The starting design was an antibody Fv against KhpA, an RNA-binding protein from Staphylococcaceae.

Target sequence: MEKLIQTIIVPLVDYPENINISKDEQDSSITFSIDVHEEDVGRIIGKKGRMIKAIRTIVSGSMNEHGKKVFVEVN

Starting design: VH: EVQLVQSGAEVKKPGESLKISCKGSGYTFTRHFIGWVRQMPGKGLEWMGIIYPKYSITRYSPSFQGQVTISADKSITTAYLQWSSLKASDTAMYYCARGENYDILRYWGQGTLVTVSS VL: DIVMTQTPLSSPVTLGQPASISCRSSQSLPELADNYALSWLQQRPGQPPRLLIYDSNNRASGVPDRFSGSGAGTDFTLKISRVEAEDVGVYYCMQNLEDPNTFGGGTKVEIK

Folding the sequences together gives this model.
């Protein structure tokens, strides 16, 4: 999942070296935290918020093989 | 436990300024967007805008752009909604809400009633 | 802006009976990974809104399984399988596809 998120984000940013994706796995959920350069936050959000909403929807809809709910946060 | 605690009710006159607050606790404040939602008396809900507190990046609904200011002070984990000159039509309940997965509004403040009467 | 239209405006229901609330969007909400960007909120009298359903059909943590969401495209439904006294309030749909997020006008559920 981290590699999928990174693959989506790398082409969108000016500072790919600042991408950091961390995972926090709990009993019933997994949260992925996306950290990018300050100048890239607007690119991750996208026009009218559609980029980050699409990322969230793809990730949330893809219940992992452990049956846990998946959440995405921008740091 | 995630909590959003809003400032108390306000009674104001048209033309006065106002800044109401939303203090977050129980989570890392800079990791989540905070949204503001208006509910006029007896009416439904209206999305006003959001702020990303880490960098103070804001997005407004077109209906509220230029009408209010959304801001945050991350050192005290507090978001703000501000008017420079209140109108009677600003009378409403105002909620802050913390986004989960950007804009899924899972955690809500208790609301701040603003009454503006001439 | 995407306009969200709810029906009915009011839904008086006998305790223990089902309730069904419809929400229609002015634009098709695209399917992404078997989900739609659509939330349902509950507002009990005198309380702030509470998230019930996100991404069209996912119950939020702590929401009883008598609440379910379904739908596709422009048409979405919230169902309460057995209405309880605590379910009295106003229910709102909300699209999460684009800024500004927009809400339906609300549906009041009340006990008759």
């Amino acid at each position: 999942m981290e590699k999928l998120i990174q693959t989506i984000i790398v082409p969108l940013v000016d500072y790919p070296e600042n991408i950091n994706i961390s995972k926090d796995e709990q009993d019933s959920s997994i949260t992925f935290s996306i950290d990018v350069h300050e100048e890239d936050v607007g690119r991750i959000i996208g026009k009218k918020g559609r980029m980050i909403k699409a990322i969230r929807t793809i990730v949330s809809g893809s219940m992992n093989e452990h049956g846990k709910k998946v959440f995405v946060e921008v740091n | 436990e995630v909590q959003l605690v809003q400032s108390g009710a306000e009674v104001k006159k048209p033309g006065e300024s106002l800044k109401i607050s939303c203090k977050g606790s129980g989570y890392t404040f800079t990791r989540h967007f905070i949204g503001w939602v208006r509910q006029m008396p007896g009416k439904g809900l209206e999305w006003m805008g959001i702020i990303y507190p880490k960098y103070s990046i804001t997005r407004y609904s077109p209906s509220f752009q230029g009408q209010v200011t959304i801001s945050a002070d991350k050192s005290i984990t507090t978001a703000y909604l501000q008017w420079s000159s209140l109108k009677a039509s600003d009378t409403a309940m105002y909620y802050c809400a913390r986004g989960e997965n950007y804009d899924i509004l899972r955690y809500w403040g208790q609301g701040t009633l603003v009454t503006v009467s001439s | 802006d995407i306009v969200m239209t709810q029906t009915p405006l009011s839904s008086p229901v006998t305790l223990g009976q089902p309730a069904s609330i419809s929400c229609r969007s002015s634009q098709s909400l695209p399917e992404l990974a078997d989900n739609y960007a659509l939330s349902w909120l509950q507002q009990r009298p005198g309380q702030p809104p509470r998230l019930l359903i996100y991404d069209s059909n996912n119950r939020a943590s702590g929401v009883p399984d008598r609440f379910s969401g379904s739908g596709a495209g422009t048409d979405f439904t919230l169902k309460i399988s057995r209405v309880e006294a605590e379910d009295v309030g106003v229910y709102y749909c909300m699209q999460n596809l684009e800024d500004p997020n927009t809400f339906g006008g609300g549906t009041k559920v009340e006990i008759k």

The structures and outcomes described here reflect a computer model's view of the interface, and none was measured in a lab. Numbering runs sequentially along each chain. Binder residues always carry VH or VL, and residues without a prefix belong to KhpA.

In the starting model, VH CDR2 lay against V41 and I45 and reached the target's C-terminal residues, V74 and N75. VH CDR3 spanned the strand around F71 and the helix bearing K53 and R56. VL met the same helix and the neighbouring K48 loop, bringing acidic side chains to this basic surface. This design was the first template, the running best on which each mutant was built and against which it was judged.

## Mutant 1: VH R31Y

VH R31, in CDR1, rested against the terminal N75. With tyrosine in its place, the modelled interaction stayed about the same. The ring also lay against N75, suggesting that this contact did not need a positive charge.

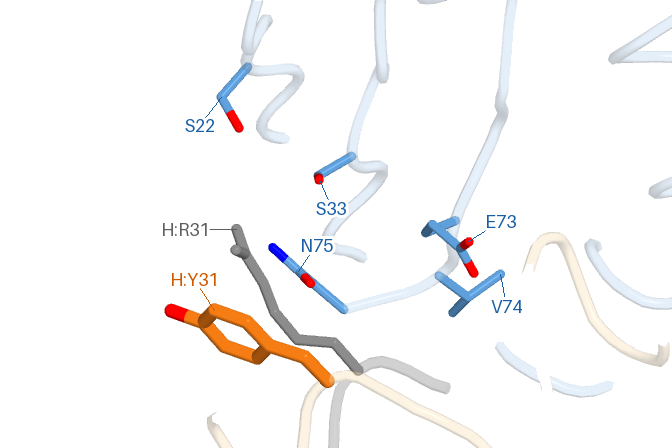
VH R31Y near S33, E73 and N75, with the old side chain gray, the new one orange and target residues blue. These views use one predicted model apiece and draw its polar contacts as dashes; the text follows the consensus of the predictions, so the two can differ.

## Mutant 2: VH R59E

This mutation reversed the charge of VH R59, a CDR2 residue that leaned on I45 and hydrogen-bonded to the G46 backbone. The modelled interaction got weaker. The glutamate could not be placed reliably, so any explanation is tentative, but it cannot donate a hydrogen bond to a backbone carbonyl as arginine can.

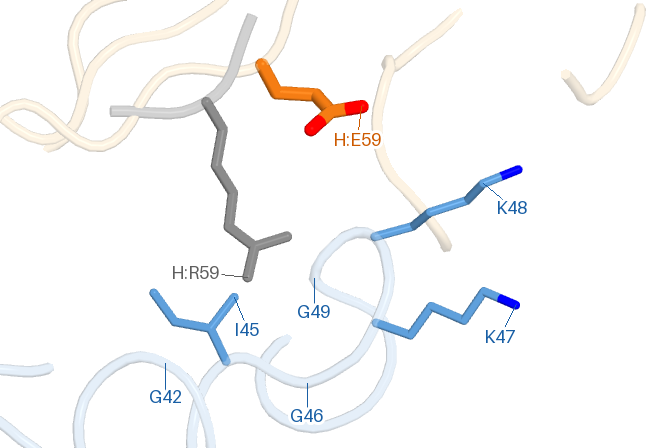
VH R59E beside G42, I45 and G46.

## Mutant 3: VH R31S

Serine next replaced VH R31, shortening the side chain that met N75. The modelled interaction held steady. Serine only grazed E73, V74 and N75, so the bulk of arginine apparently contributed little here.

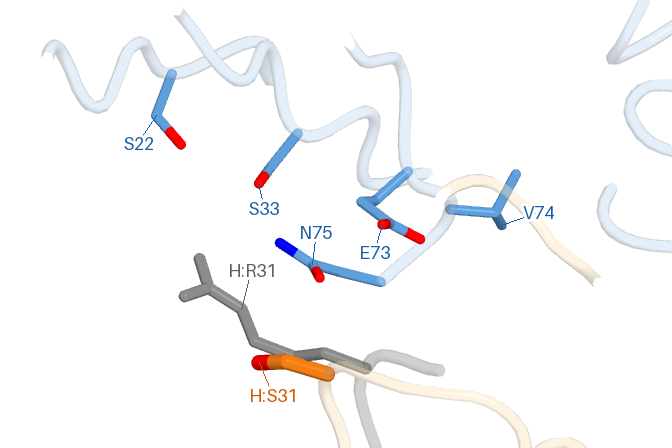
VH R31S near E73, V74 and N75.

## Mutant 4: VL Y36N and VL N96T

VL Y36, in CDR1, had no stable target contact, while VL N96, in CDR3, brushed K53 and R56. Changing both made little difference to the modelled interaction. VL N36 stayed off the target and VL T96 just reached K53, as might be expected of peripheral side chains. Elsewhere, VH Y52 took over the I45 contact from VH F33.

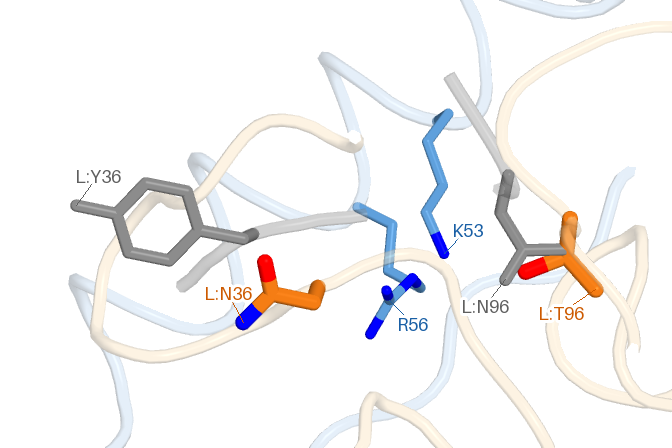
VL Y36N and VL N96T with K53 and R56.

## Mutant 5: VL A37Y

VL A37, a small CDR1 residue that scarcely reached R56, became tyrosine. The modelled interaction got stronger, and this mutant became the template. The tyrosine lay against K53 and hydrogen-bonded to its backbone and to T57, probably filling space that alanine had left open.

The surrounding loop engaged too: VL A33 met S60, the VL D34 backbone bonded to K69, and VL N35 bonded to R56. Part of the benefit may therefore have come from seating the whole loop.

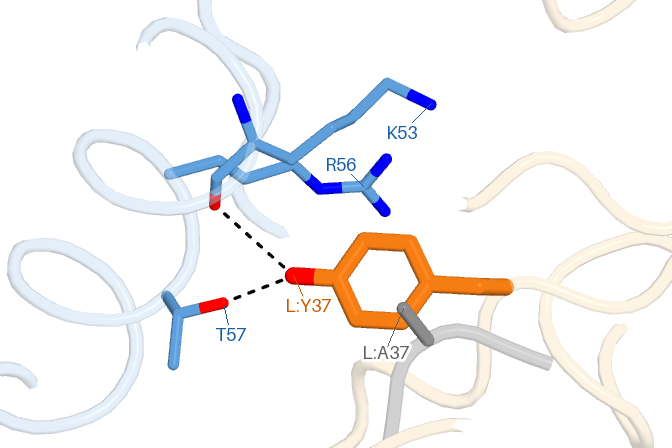
VL A37Y beside K53, R56 and T57.

## Mutant 6: VL A33G and VL Y37L

These mutations removed the VL A33 methyl group from S60 and exchanged VL Y37, with its bonds to K53 and T57, for leucine. The modelled interaction was largely unchanged, and the template was kept. Leucine still pressed on K53, but glycine made no lasting contact, and nearby bonds to K69 and R56 disappeared. Covering K53 may have mattered more than the hydrogen bonds, though the paired change leaves this uncertain.

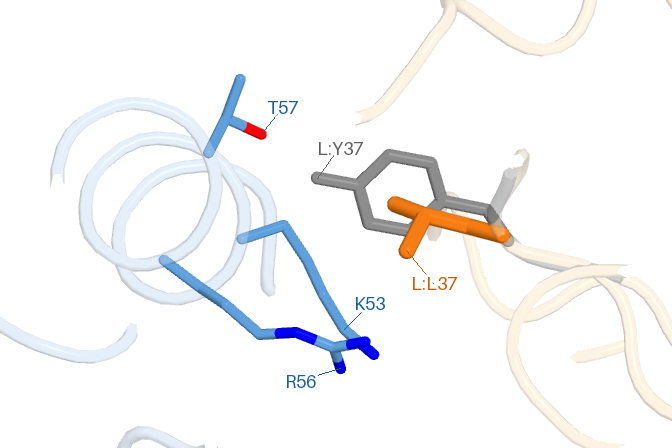
VL Y37L beside K53, R56 and T57.

## Mutant 7: VH K54R

Arginine replaced VH K54, the CDR2 lysine that formed a salt bridge with D35. No clear change in the modelled interaction followed. Arginine preserved the bridge and also touched N75 and bonded to its backbone. Either positive side chain seemed adequate opposite the aspartate.

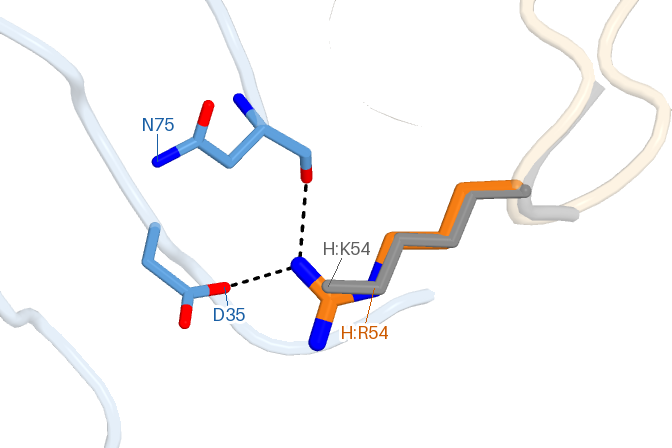
VH K54R with D35 and N75.

## Mutant 8: VH R31K and VH Y52F

In the template, VH R31 hydrogen-bonded to S33 and N75. VH Y52 sat against V41, V74 and N75, bonding to the backbone of the latter two. Together, the mutations strengthened the modelled interaction, and both were carried forward.

VH K31 lay against N75 and bonded to it through its own backbone, while VH F52 kept the ring contacts without the hydroxyl. A less polar ring may have suited the valines, but neither mutation was tested alone, so the credit belongs to the pair.

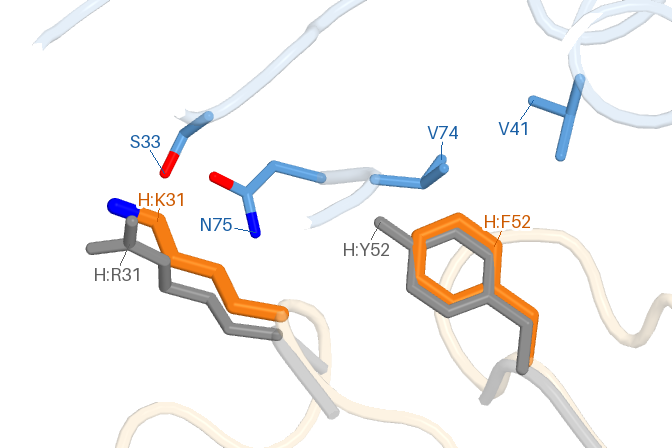
VH R31K and VH Y52F among S33, V41, V74 and N75.

## Mutant 9: VH D103W and VL N96Q

Both mutated CDR3 residues had engaged K53, VH D103 through a salt bridge and VL N96 through its backbone. The modelled interaction came out weaker. VL Q96 retained the backbone bond, and the tryptophan lay against K53 and R56, while VH K31 and VH F33 lost their contacts. Removing the charge partner of K53 is a plausible cause, although the two mutations were not separated.

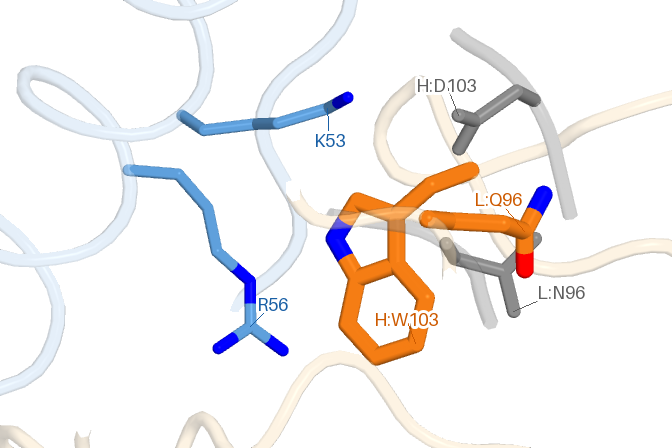
VH D103W and VL N96Q beside K53 and R56.

## Mutant 10: VL D99Y

Tyrosine replaced VL D99, a CDR3 residue that touched K48 and shared a backbone hydrogen bond with it. This weakened the modelled interaction. The tyrosine kept those contacts and added G49, but VH contacts rearranged, with gains for VH R59 and VH Y102 and losses for VH K31 and VH F33. The local contacts did not explain the decline; losing a negative charge beside a basic loop may have contributed.

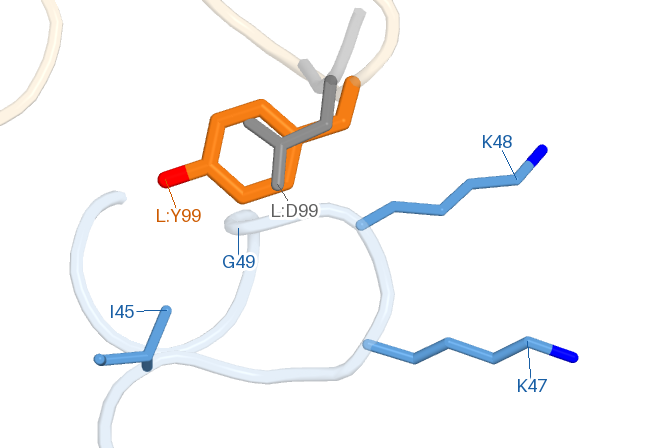
VL D99Y near K47, K48 and G49.

## Mutant 11: VH K54A

VH K54, which paired with D35 and now also bonded to the N75 backbone, was cut back to alanine. The result was a weaker modelled interaction. Alanine made no consistent contact, and the VH K31 bond to N75 went too. Since arginine had been tolerated, the salt bridge was probably what this position supplied.

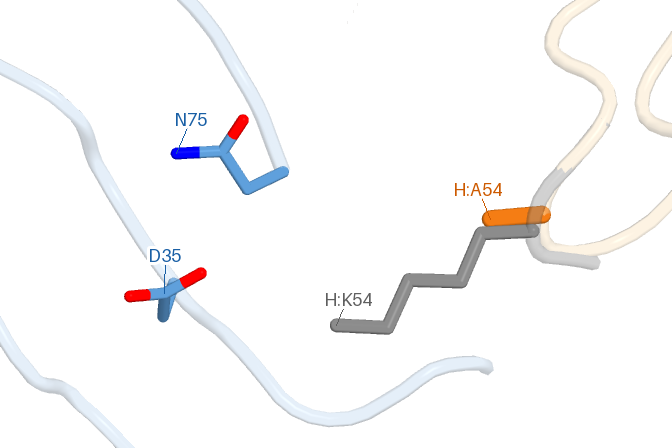
VH K54A with D35 and N75.

## Mutant 12: VL N35Y and VL E98Q

VL N35 had hydrogen-bonded to R56 and S60, and VL E98 had touched K48 and formed a salt bridge with R50. With both replaced, the modelled interaction remained level. Tyrosine covered R56 and S60 and still bonded to S60, while glutamine hydrogen-bonded to R50. These substitute contacts may have sufficed, or opposing effects may have cancelled.

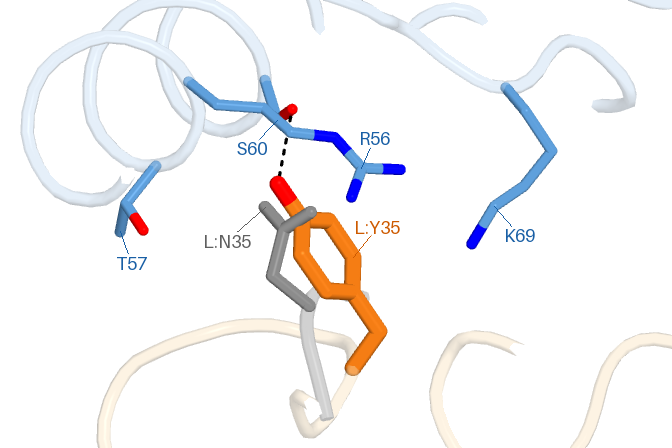
VL N35Y near R56, T57, S60 and K69.

## Mutant 13: VL D34R

VL D34, bonded through its backbone to K69, was switched from acidic to basic. The modelled interaction scarcely moved. Arginine made the same bond, which likely explains the tolerance, as a backbone contact can survive a very different side chain.

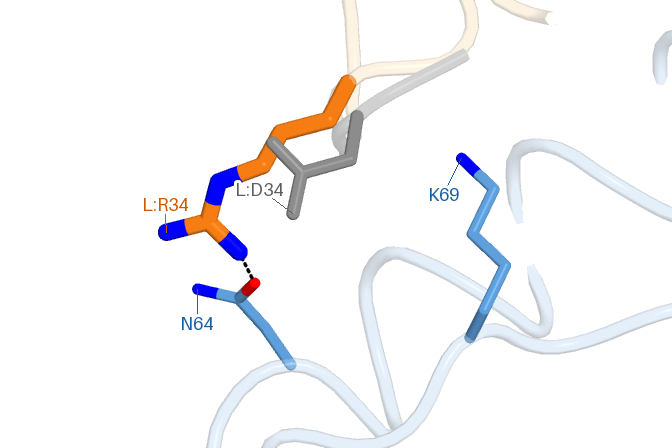
VL D34R near N64 and K69.

## Mutant 14: VL N58D

Aspartate replaced VL N58, a CDR2 residue in glancing contact with K69. The modelled interaction was neither clearly stronger nor weaker. A salt bridge to K69 did form, while VH K54 lost its bond to N75. Charge pairs at an interface rim often gain little over contact with water, which may have applied here.

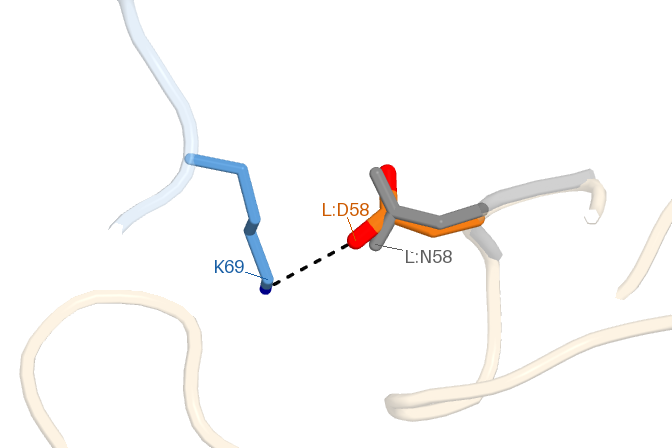
VL N58D beside K69.

## Mutant 15: VH Y55N

VH Y55, whose ring covered E38 and V41 from CDR2, became asparagine. The modelled interaction lost strength. Asparagine touched E38 and bonded to its backbone, but neither it nor VH I57 now rested on V41. The new hydrogen bond apparently could not repay the lost hydrophobic cover.

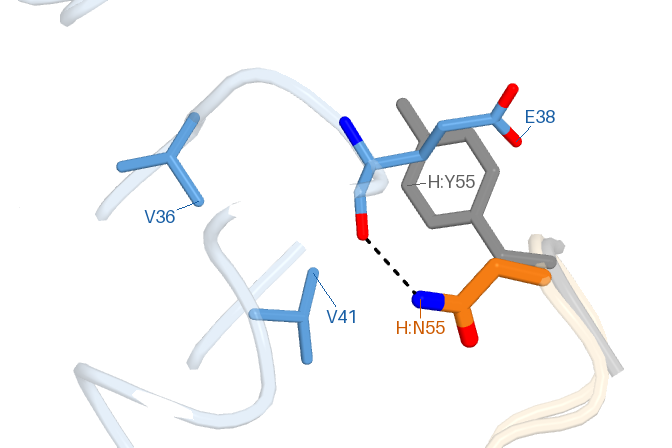
VH Y55N near V36, E38 and V41.

## Mutant 16: VH N101Q

VH N101, in CDR3, lay against R56 and F71, bonded to the V72 backbone and used its own backbone to bond to E73. Lengthening it to glutamine made the modelled interaction stronger, giving a new template. Glutamine kept all those contacts and added a hydrogen bond to R56, so the extra methylene probably helped the amide link strand and helix. Elsewhere, VH R59 gained a bond to the G42 backbone, and VL Y54 left K69.

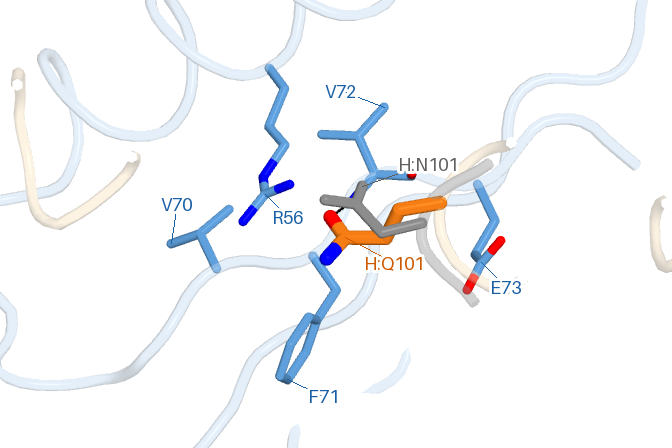
VH N101Q among R56, F71, V72 and E73.

## Mutant 17: VH F52H

Histidine replaced VH F52, the ring against V41, V74 and N75. The modelled interaction was much as before, so the template stood. Histidine gave up V41 but bonded to the V74 backbone, and VH Y55 picked up N75. Polar contacts may have offset the lost hydrophobic one.

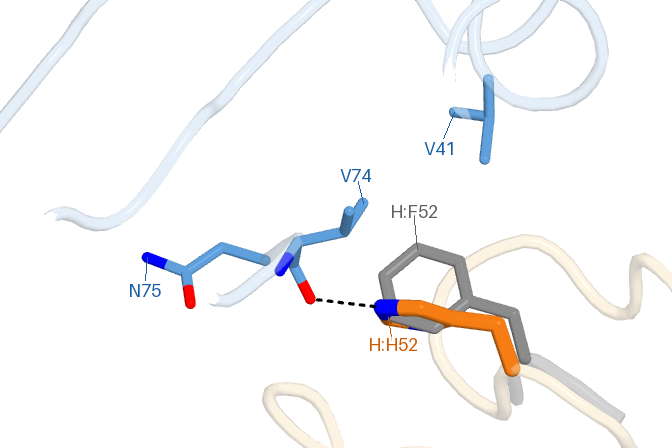
VH F52H beside V41, V74 and N75.

## The final design

The best design carried VL A37Y, VH R31K, VH Y52F and VH N101Q. Its modelled interaction was far stronger than that of the start, and its interface was predicted with confidence.

Final sequence: VH: EVQLVQSGAEVKKPGESLKISCKGSGYTFTKHFIGWVRQMPGKGLEWMGIIFPKYSITRYSPSFQGQVTISADKSITTAYLQWSSLKASDTAMYYCARGEQYDILRYWGQGTLVTVSS VL: DIVMTQTPLSSPVTLGQPASISCRSSQSLPELADNYYLSWLQQRPGQPPRLLIYDSNNRASGVPDRFSGSGAGTDFTLKISRVEAEDVGVYYCMQNLEDPNTFGGGTKVEIK

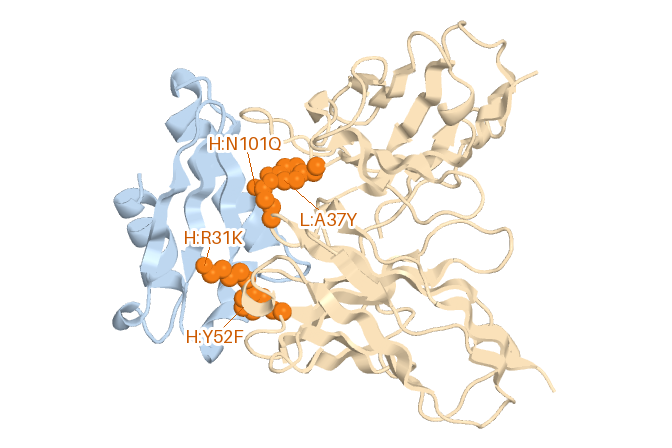
The final complex, with KhpA pale blue, the binder pale orange and side chains that differ from the start as orange spheres.

## What KhpA wants from a binder

Along the helix bearing K53 and R56, the predictions favored a large side chain at VL 37, such as tyrosine, and glutamine at VH 101 to reach both R56 and the adjacent strand. Around V41 and V74, they favored rings at VH 52 and VH 55, with VH F52 adopted alongside VH K31. They also favored a positive residue at VH 54 facing D35, arginine at VH 59 by the G46 backbone, and probably acids at VH 103 and VL 99 near K53 and K48.

VH 31, VL 34 and VL 58 tolerated the changes tried, and an added hydrogen bond or salt bridge did not guarantee a predicted gain. The changes to avoid, by these predictions, were shrinking VH 54 or VH 55, making VH 59 acidic, and trading the aspartates at VH 103 or VL 99 for bulky aromatics.